Substitutions in a nanobody designed against an S-protein homolog

Target, an S-protein homolog from Pentapetalae: MKAHNIFLLILGLATYITFISLKQQPYHHNYYYFGNNIYNIHIINGFTNNSSLPLIVWCSSDDDSGDIGGRALQERDDFSWSVETKFWKNTMYLCTMKLDQKRRKFQAFHGNRDVQRCNPTNHCFWLVKEDGFYFSNDEIYWQKDFSWI

Starting nanobody, numbered sequentially along the chain: QVQLQESGGGLVQAGGSLRLSCAASGRTSSIRKMGWFRKAPGKEREFVAAISWIVGSIYYADSVKGRFAFSRDNAKNTVYLQMNSLKPEDTAVYYCVAPTPASTIDEYGDDIDYWGQGTQVTVSS

Computed backbone of the complex, before any changes:
């Protein structure tokens, strides 16, 4: 078998595995206008190394809707808060994360990005693991979004 | 700690039905997701169904979708798996599982914290 054919097989398998791993979500065209405009944002400490070191989380909004404040999350803890979206404003929450030497700042909620992907459940789950940050709207299907830096 | 105890397995003819139960005890306030896995002889352990209590949505493996129904008893720490239109291929040991919020549920259950002891389901042709 020529190297070209092996390359094509590997590429095809990689794309197939990626497709299966993302698990096909039905496309939901949300037509109901009276739909819930409240979203629940969760941050979960997904570390499993049995360390006593907590995940330090500090989140704040880009408007005057309030400083969510800081939390020290033990392994498996879930920290959550509610966000009410407005049609005239693109609400954003920025979180600073620290565990031991690992640090990351990221947008835990951004109306343009997250309303679409948190629907239809109106939940936005972030699972923070040693290798990075995983997103889900249902706690069943997870996708890795980014790593620590 | 969480303990899980399955019941309701047994022998049934193809096309028949069984209802599995899973009772949770111990520190059940931390339980937030539950599911079922199964292990057949000569096959790897496989995902059957799962639910998140917060979301309320129920997810099924393609091989059981439309035939199995996951439910819970709000008054008890008990979940059920109603298995209809059973096939010989459904023969397996069925395990109740309770992932923590930190656990992901994959096809093989490698990241799951709490497992029951299993209940045998045998479907004869």

All structures and outcomes here reflect how a structure prediction model saw the interface, and none was measured in a laboratory.

Round 1. With tryptophan in place of Arg32 (CDR1), threonine in place of Tyr59 (CDR2) and threonine in place of Ala102 (CDR3), the nanobody was predicted to bind far worse. No reliable pose emerged. Arg32 had formed salt bridges with target Asp78 and Glu139, Tyr59 had hydrogen-bonded to target Asp138, and Ala102 had rested against target Gly46 and Arg76. The cost could not be apportioned.

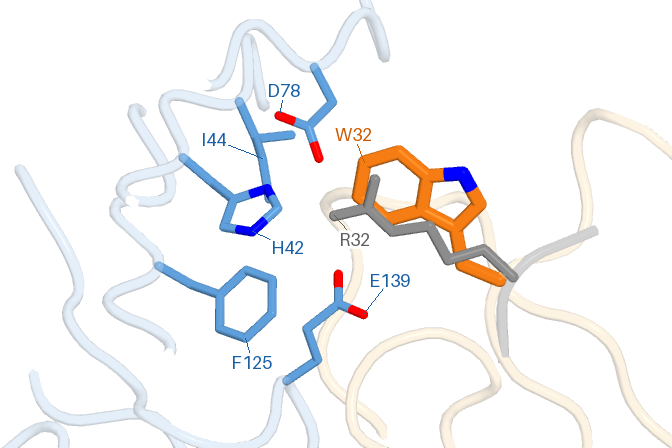
Tryptophan in place of Arg32, overlaid on the earlier pose near target Asp78 and Glu139, with the old side chain gray, the new orange and target residues blue. In every panel, a dashed line is a polar contact in that particular model; some don't hold up in repeat predictions, and the text doesn't count them.

Round 2. Tyrosine in place of Arg32, histidine in place of Ile54 (CDR2) and tyrosine in place of Ser103 (CDR3) were far inferior by the score. The model could not place this variant with confidence. It lacked Arg32's charge and the aliphatic side chain that had lain against target His123.

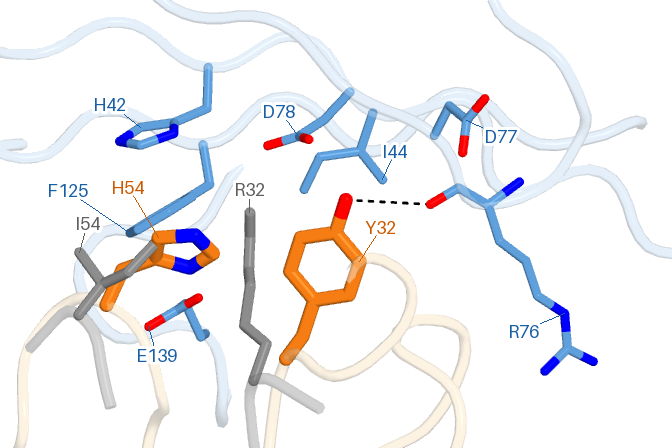
Tyrosine in place of Arg32 and histidine in place of Ile54, with target Asp78, Phe125 and Glu139.

Round 3. Glycine in place of both Pro99 and Ala102 in CDR3 was predicted to bind far more tightly, and this variant became the working design. Position 99 made no lasting contact in either form, and Gly102 only grazed the target. In CDR2, however, Ser52 traded its hydrogen bond to target Glu139 for one to the Asp138 backbone and settled against Asp138 and Ile140. A more flexible, less bulky CDR3 may have let the nanobody seat better.

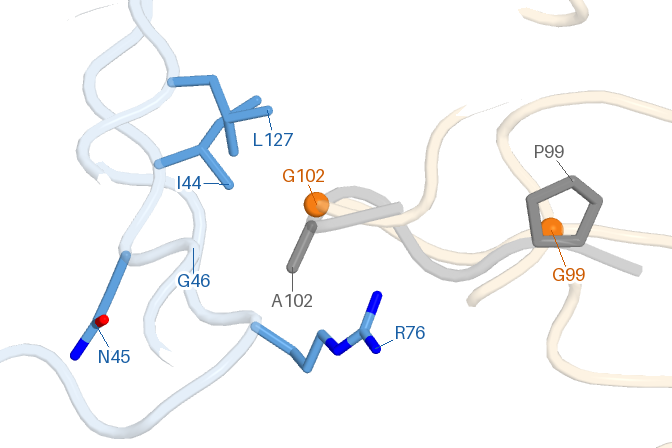
Glycine in place of Pro99 and Ala102, with target Ile44, Gly46 and Arg76.

Round 4. Tryptophan in place of both Ser52 and Pro101 (CDR3), with isoleucine in place of Tyr59, was predicted to bind much more weakly. Trp101 touched a broad patch and hydrogen-bonded to target Asp78, but the pose moved. Positions 52 and 59 lost their hydrogen bonds to target Asp138, and Arg32 its salt bridge to target Glu139. The added bulk probably displaced these polar contacts.

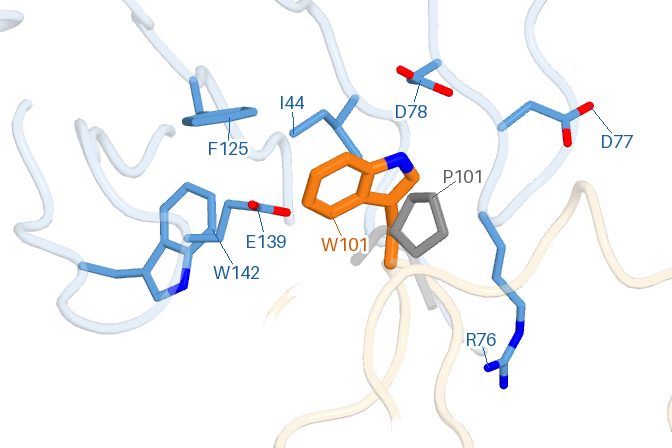
Tryptophan in place of Pro101, with target Ile44, Arg76, Asp78 and Trp142.

Round 5. Threonine in place of Ile51 (CDR2) and glycine in place of Ser52 were inferior by the score. Position 51 stayed at the fringe, while Gly52 barely reached target Asp138 and Ile140. Loss of the serine's hydrogen bond and packing was the likelier cause.

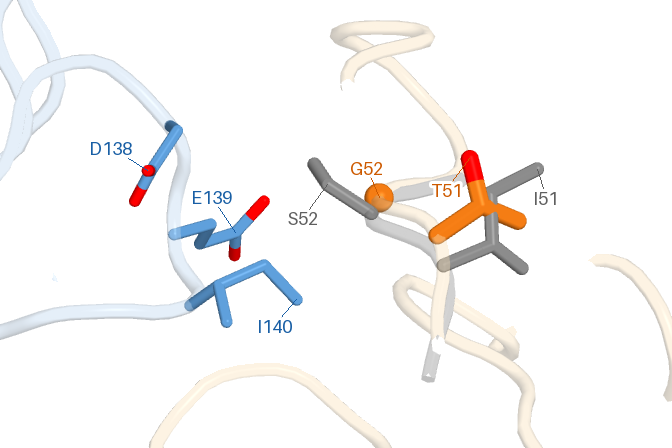
Threonine in place of Ile51 and glycine in place of Ser52, with target Asp138 and Ile140.

Round 6. A variant with threonine in place of Ser57 (CDR2) and leucine in place of both Gly102 and Ser103 was predicted to bind far worse. Leu102 pressed against target Gly46 and Arg76, and Pro101 lost its backbone hydrogen bond to that arginine, suggesting crowding. Thr57 and Leu103 offered little contact.

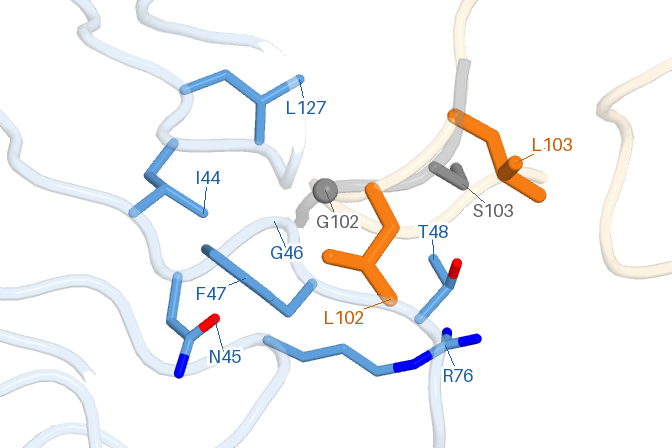
Leucine in place of Gly102 and Ser103, with target Gly46 and Arg76.

Round 7. Leucine in place of both Arg32 and Ile51, with serine in place of Thr100 (CDR3), was far inferior by the score. No dependable pose was found. Of the residues replaced, only Arg32 had made substantial contact, and leucine could offer no polar group to its acidic partners.

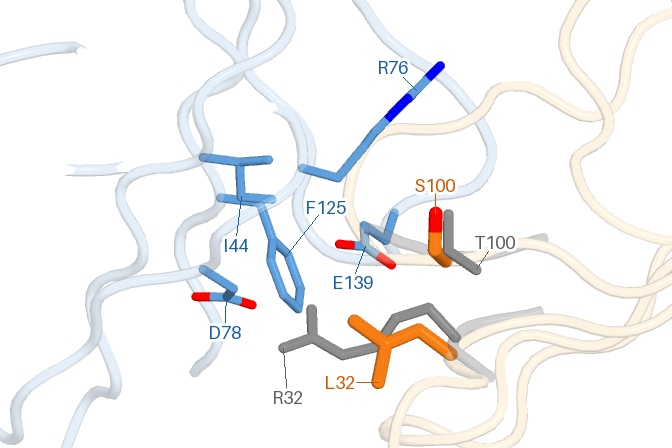
Leucine in place of Arg32 and serine in place of Thr100, with target Arg76, Asp78 and Glu139.

Round 8. Leucine in place of Ser52 and valine in place of Ile54 gave much weaker predicted binding. Val54 kept contact with target His123 and added Phe125, but Leu52 could not hydrogen-bond to target Asp138, and binder Val55 also lost touch with that residue. Position 52 appeared to need a small polar side chain.

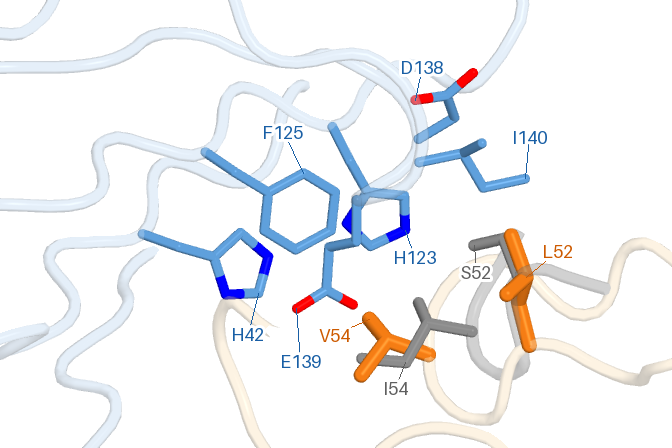
Leucine in place of Ser52 and valine in place of Ile54, with target His123, Phe125 and Asp138.

Round 9. Asparagine in place of Ser52, tyrosine in place of Ser57 and aspartate in place of Thr104 (CDR3) were predicted to bind far worse. Asn52 kept the hydrogen bond to the target Asp138 backbone but not the serine's packing. Tyr57 reached target His28, while Asp104 only skimmed target Trp142, against which threonine had rested. Hydrogen bonding alone seemed insufficient.

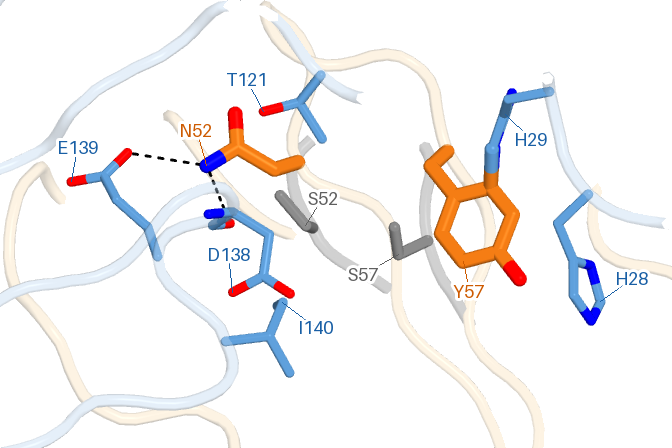
Asparagine in place of Ser52 and tyrosine in place of Ser57, with target His28, Asp138 and Glu139.

Round 10. Lysine in place of Ser52 and aspartate in place of Pro101 were far inferior by the score. The pose was too uncertain to interpret. Despite the nearby target Asp138 and Glu139, lysine may have been too long for the space serine had filled.

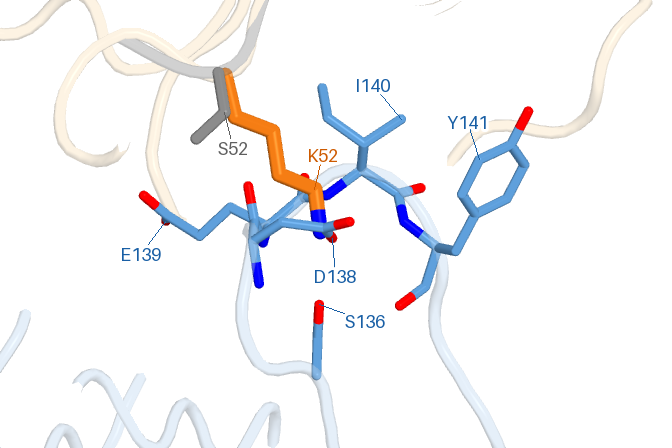
Lysine in place of Ser52, overlaid on the earlier pose near target Asp138, Glu139 and Ile140.

Round 11. With histidine in place of Arg32, methionine in place of Tyr59 and phenylalanine in place of Gly102, predicted binding was much weaker. No convincing pose was obtained. The substitutions removed a charge and a hydrogen-bonding ring and added bulk beside target Arg76, any of which could have contributed.

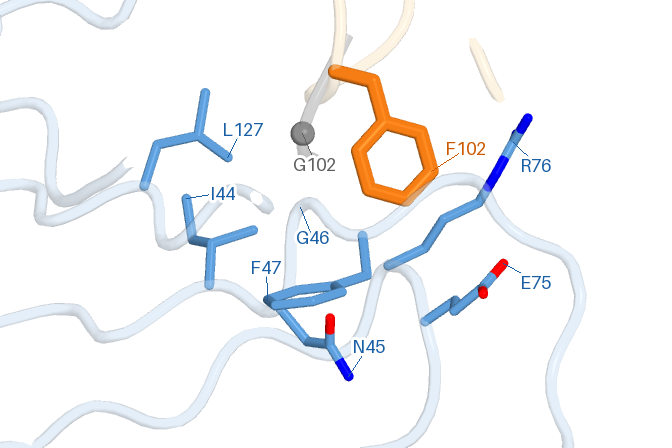
Phenylalanine in place of Gly102, with target Ile44, Gly46 and Arg76.

Round 12. Arginine in place of Thr100 and asparagine in place of Asp113 (CDR3) were predicted to bind worse. Asn113 lost the salt bridge to target Arg76, although binder Asp111 formed one instead. Arg100 lay against that same arginine, a possibly unfavorable pairing of like charges, and Thr104 left target Trp142.

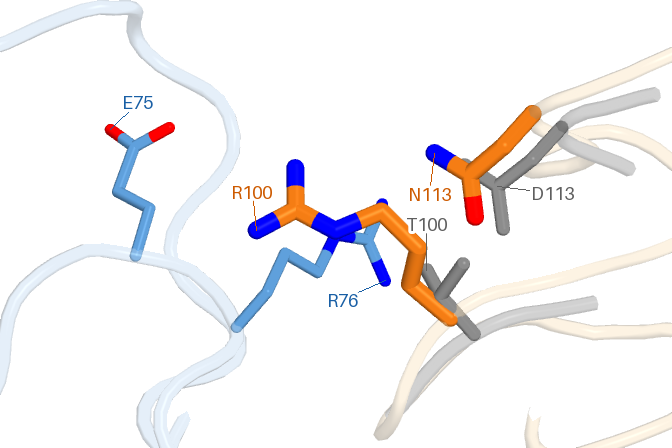
Arginine in place of Thr100 and asparagine in place of Asp113, with target Glu75 and Arg76.

Round 13. Tyrosine in place of Arg32 and isoleucine in place of Thr104 were about level with the working design by the score, and were not kept. Tyr32 hydrogen-bonded to target Asp78 and still lay against Glu139, which gained a salt bridge from binder Lys33. This may have offset the loss of Arg32's and Asp113's salt bridges and Ile104's slighter contact with target Trp142.

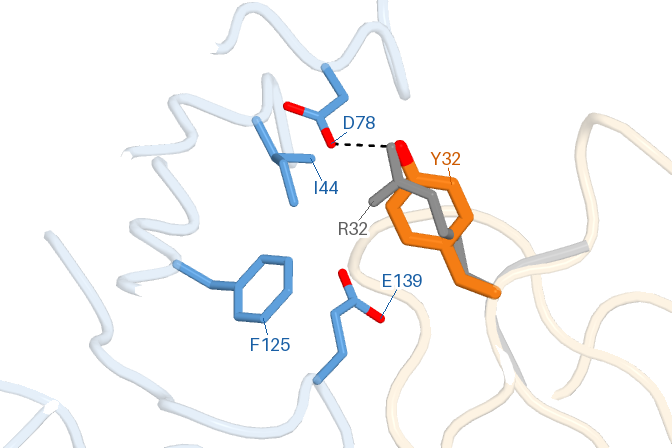
Tyrosine in place of Arg32, with target Asp78 and Glu139.

Round 14. Isoleucine in place of Val55, serine in place of Thr104 and phenylalanine in place of Ile105 (CDR3) were predicted to bind far more weakly. Ile55 retained the valine's contacts with target Thr121, His123, Phe125 and Asp138, and Phe105 remained peripheral. Ser104 drew back from target Trp142 and Asp113 lost its salt bridge, but similar losses in round 13 had been tolerated, so the contacts did not explain the size of the drop.

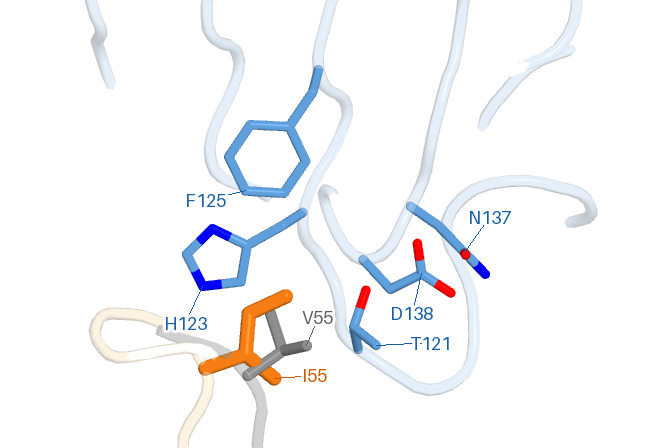
Isoleucine in place of Val55, with target Thr121, His123, Phe125 and Asp138.

Round 15. Alanine in place of Arg32 and tyrosine in place of Asp113 were inferior by the score. Ala32 scarcely reached target Glu139, and Tyr113 made no lasting contact. Binder Lys33 again paired with Glu139, apparently compensating only in part for the missing salt bridges.

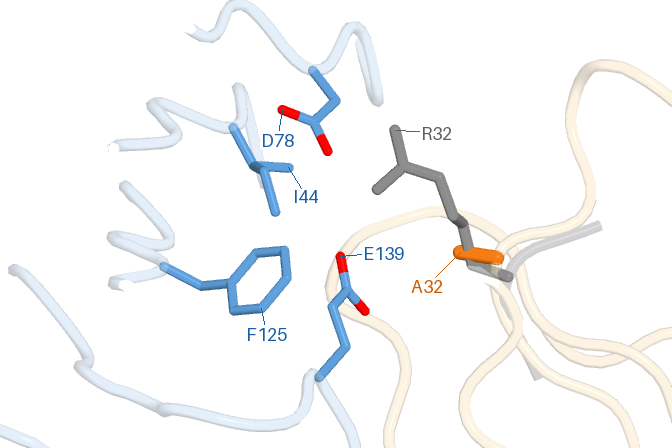
Alanine in place of Arg32, with target Asp78 and Glu139.

Round 16. Serine in place of Thr100 and phenylalanine in place of Pro101 gave far worse predicted binding. Ser100 remained marginal. Phe101 covered target Ile44, Arg76 and Asp78 but lost the backbone hydrogen bond to Arg76. Binder Arg32 stopped packing against Asp78, perhaps crowded by the ring.

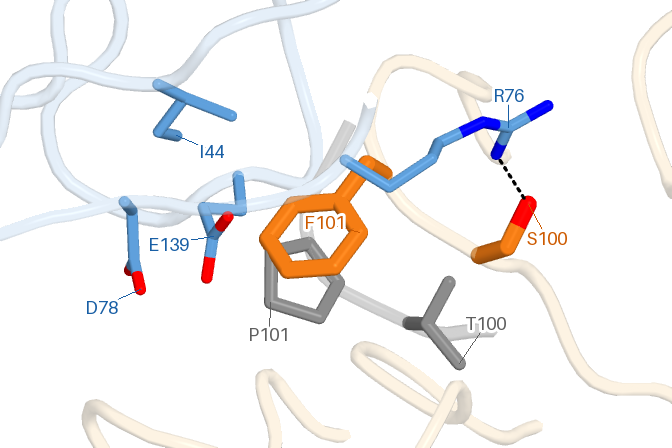
Serine in place of Thr100 and phenylalanine in place of Pro101, with target Ile44, Arg76 and Asp78.

Round 17. Phenylalanine in place of both Ile51 and Tyr59, with isoleucine in place of Pro101, was far inferior by the score. Ile101 kept the backbone hydrogen bond to target Arg76 and added packing, but the nanobody shifted. Phe59 lacked the hydroxyl for target Asp138, and Ser52 also let go of that residue. New hydrogen bonds elsewhere apparently did not compensate.

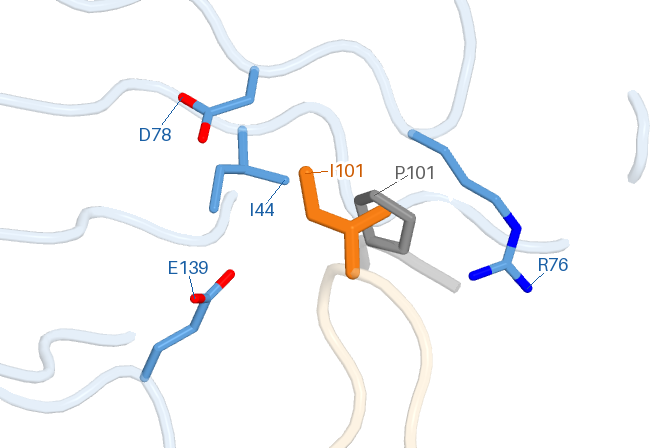
Isoleucine in place of Pro101, with target Ile44, Arg76 and Asp78.

Round 18. Valine in place of both Lys33 and Ser103, with leucine in place of Thr100, was predicted to bind better and became the working design. Val33 gave up a hydrogen bond to the target Glu139 backbone but stayed against Ile140, a suitable nonpolar partner. Leu100 only brushed target Arg76. Val103 gained a backbone hydrogen bond to target Trp142, a plausible though unisolated source of the improvement.

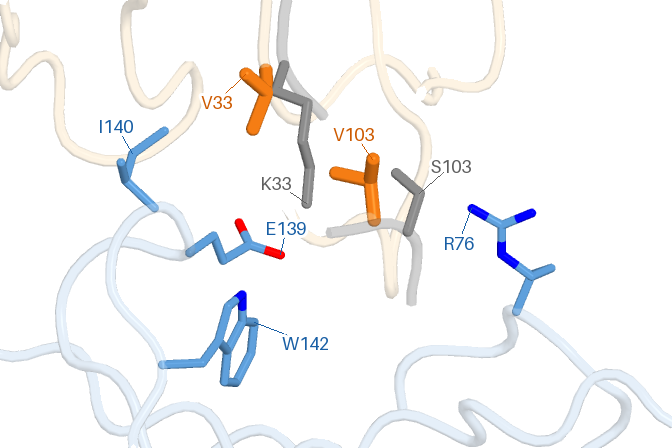
Valine in place of Lys33 and Ser103, with target Glu139, Ile140 and Trp142.

The best design carried Val33, Gly99, Leu100, Gly102 and Val103 from rounds 3 and 18. It had a confidently modelled interface and was predicted to bind far more tightly than the starting nanobody.

Final sequence: QVQLQESGGGLVQAGGSLRLSCAASGRTSSIRVMGWFRKAPGKEREFVAAISWIVGSIYYADSVKGRFAFSRDNAKNTVYLQMNSLKPEDTAVYYCVAGLPGVTIDEYGDDIDYWGQGTQVTVSS

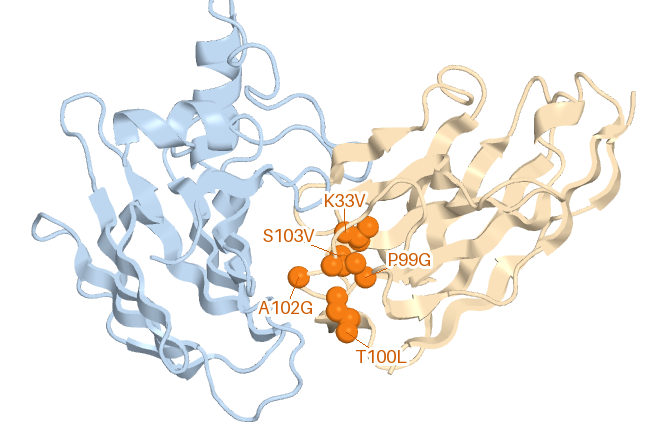
The final complex, with the target pale blue, the nanobody pale orange and side chains that differ from the start as orange spheres.

The predictions favored a binder that held target Asp138 and Ile140 with a small hydroxyl side chain at position 52 and tyrosine at 59. They favored aliphatic residues at 54 and 55 against target His123 and Phe125, and valine at 33 against Ile140. Target Asp78 and Glu139 suited a large polar residue at 32, either arginine or, in one context, tyrosine. In CDR3, the preferred arrangement had glycines at 99 and 102, Pro101 and Asp113 engaging target Arg76, and Val103 and Thr104 beside target Trp142.

The predictions disfavored bulk at 101 or 102, even when it added contacts, and every variant that replaced Ser52, Tyr59 or Asp113 was inferior by the score. Because substitutions were always combined, these preferences for individual positions remained inferences.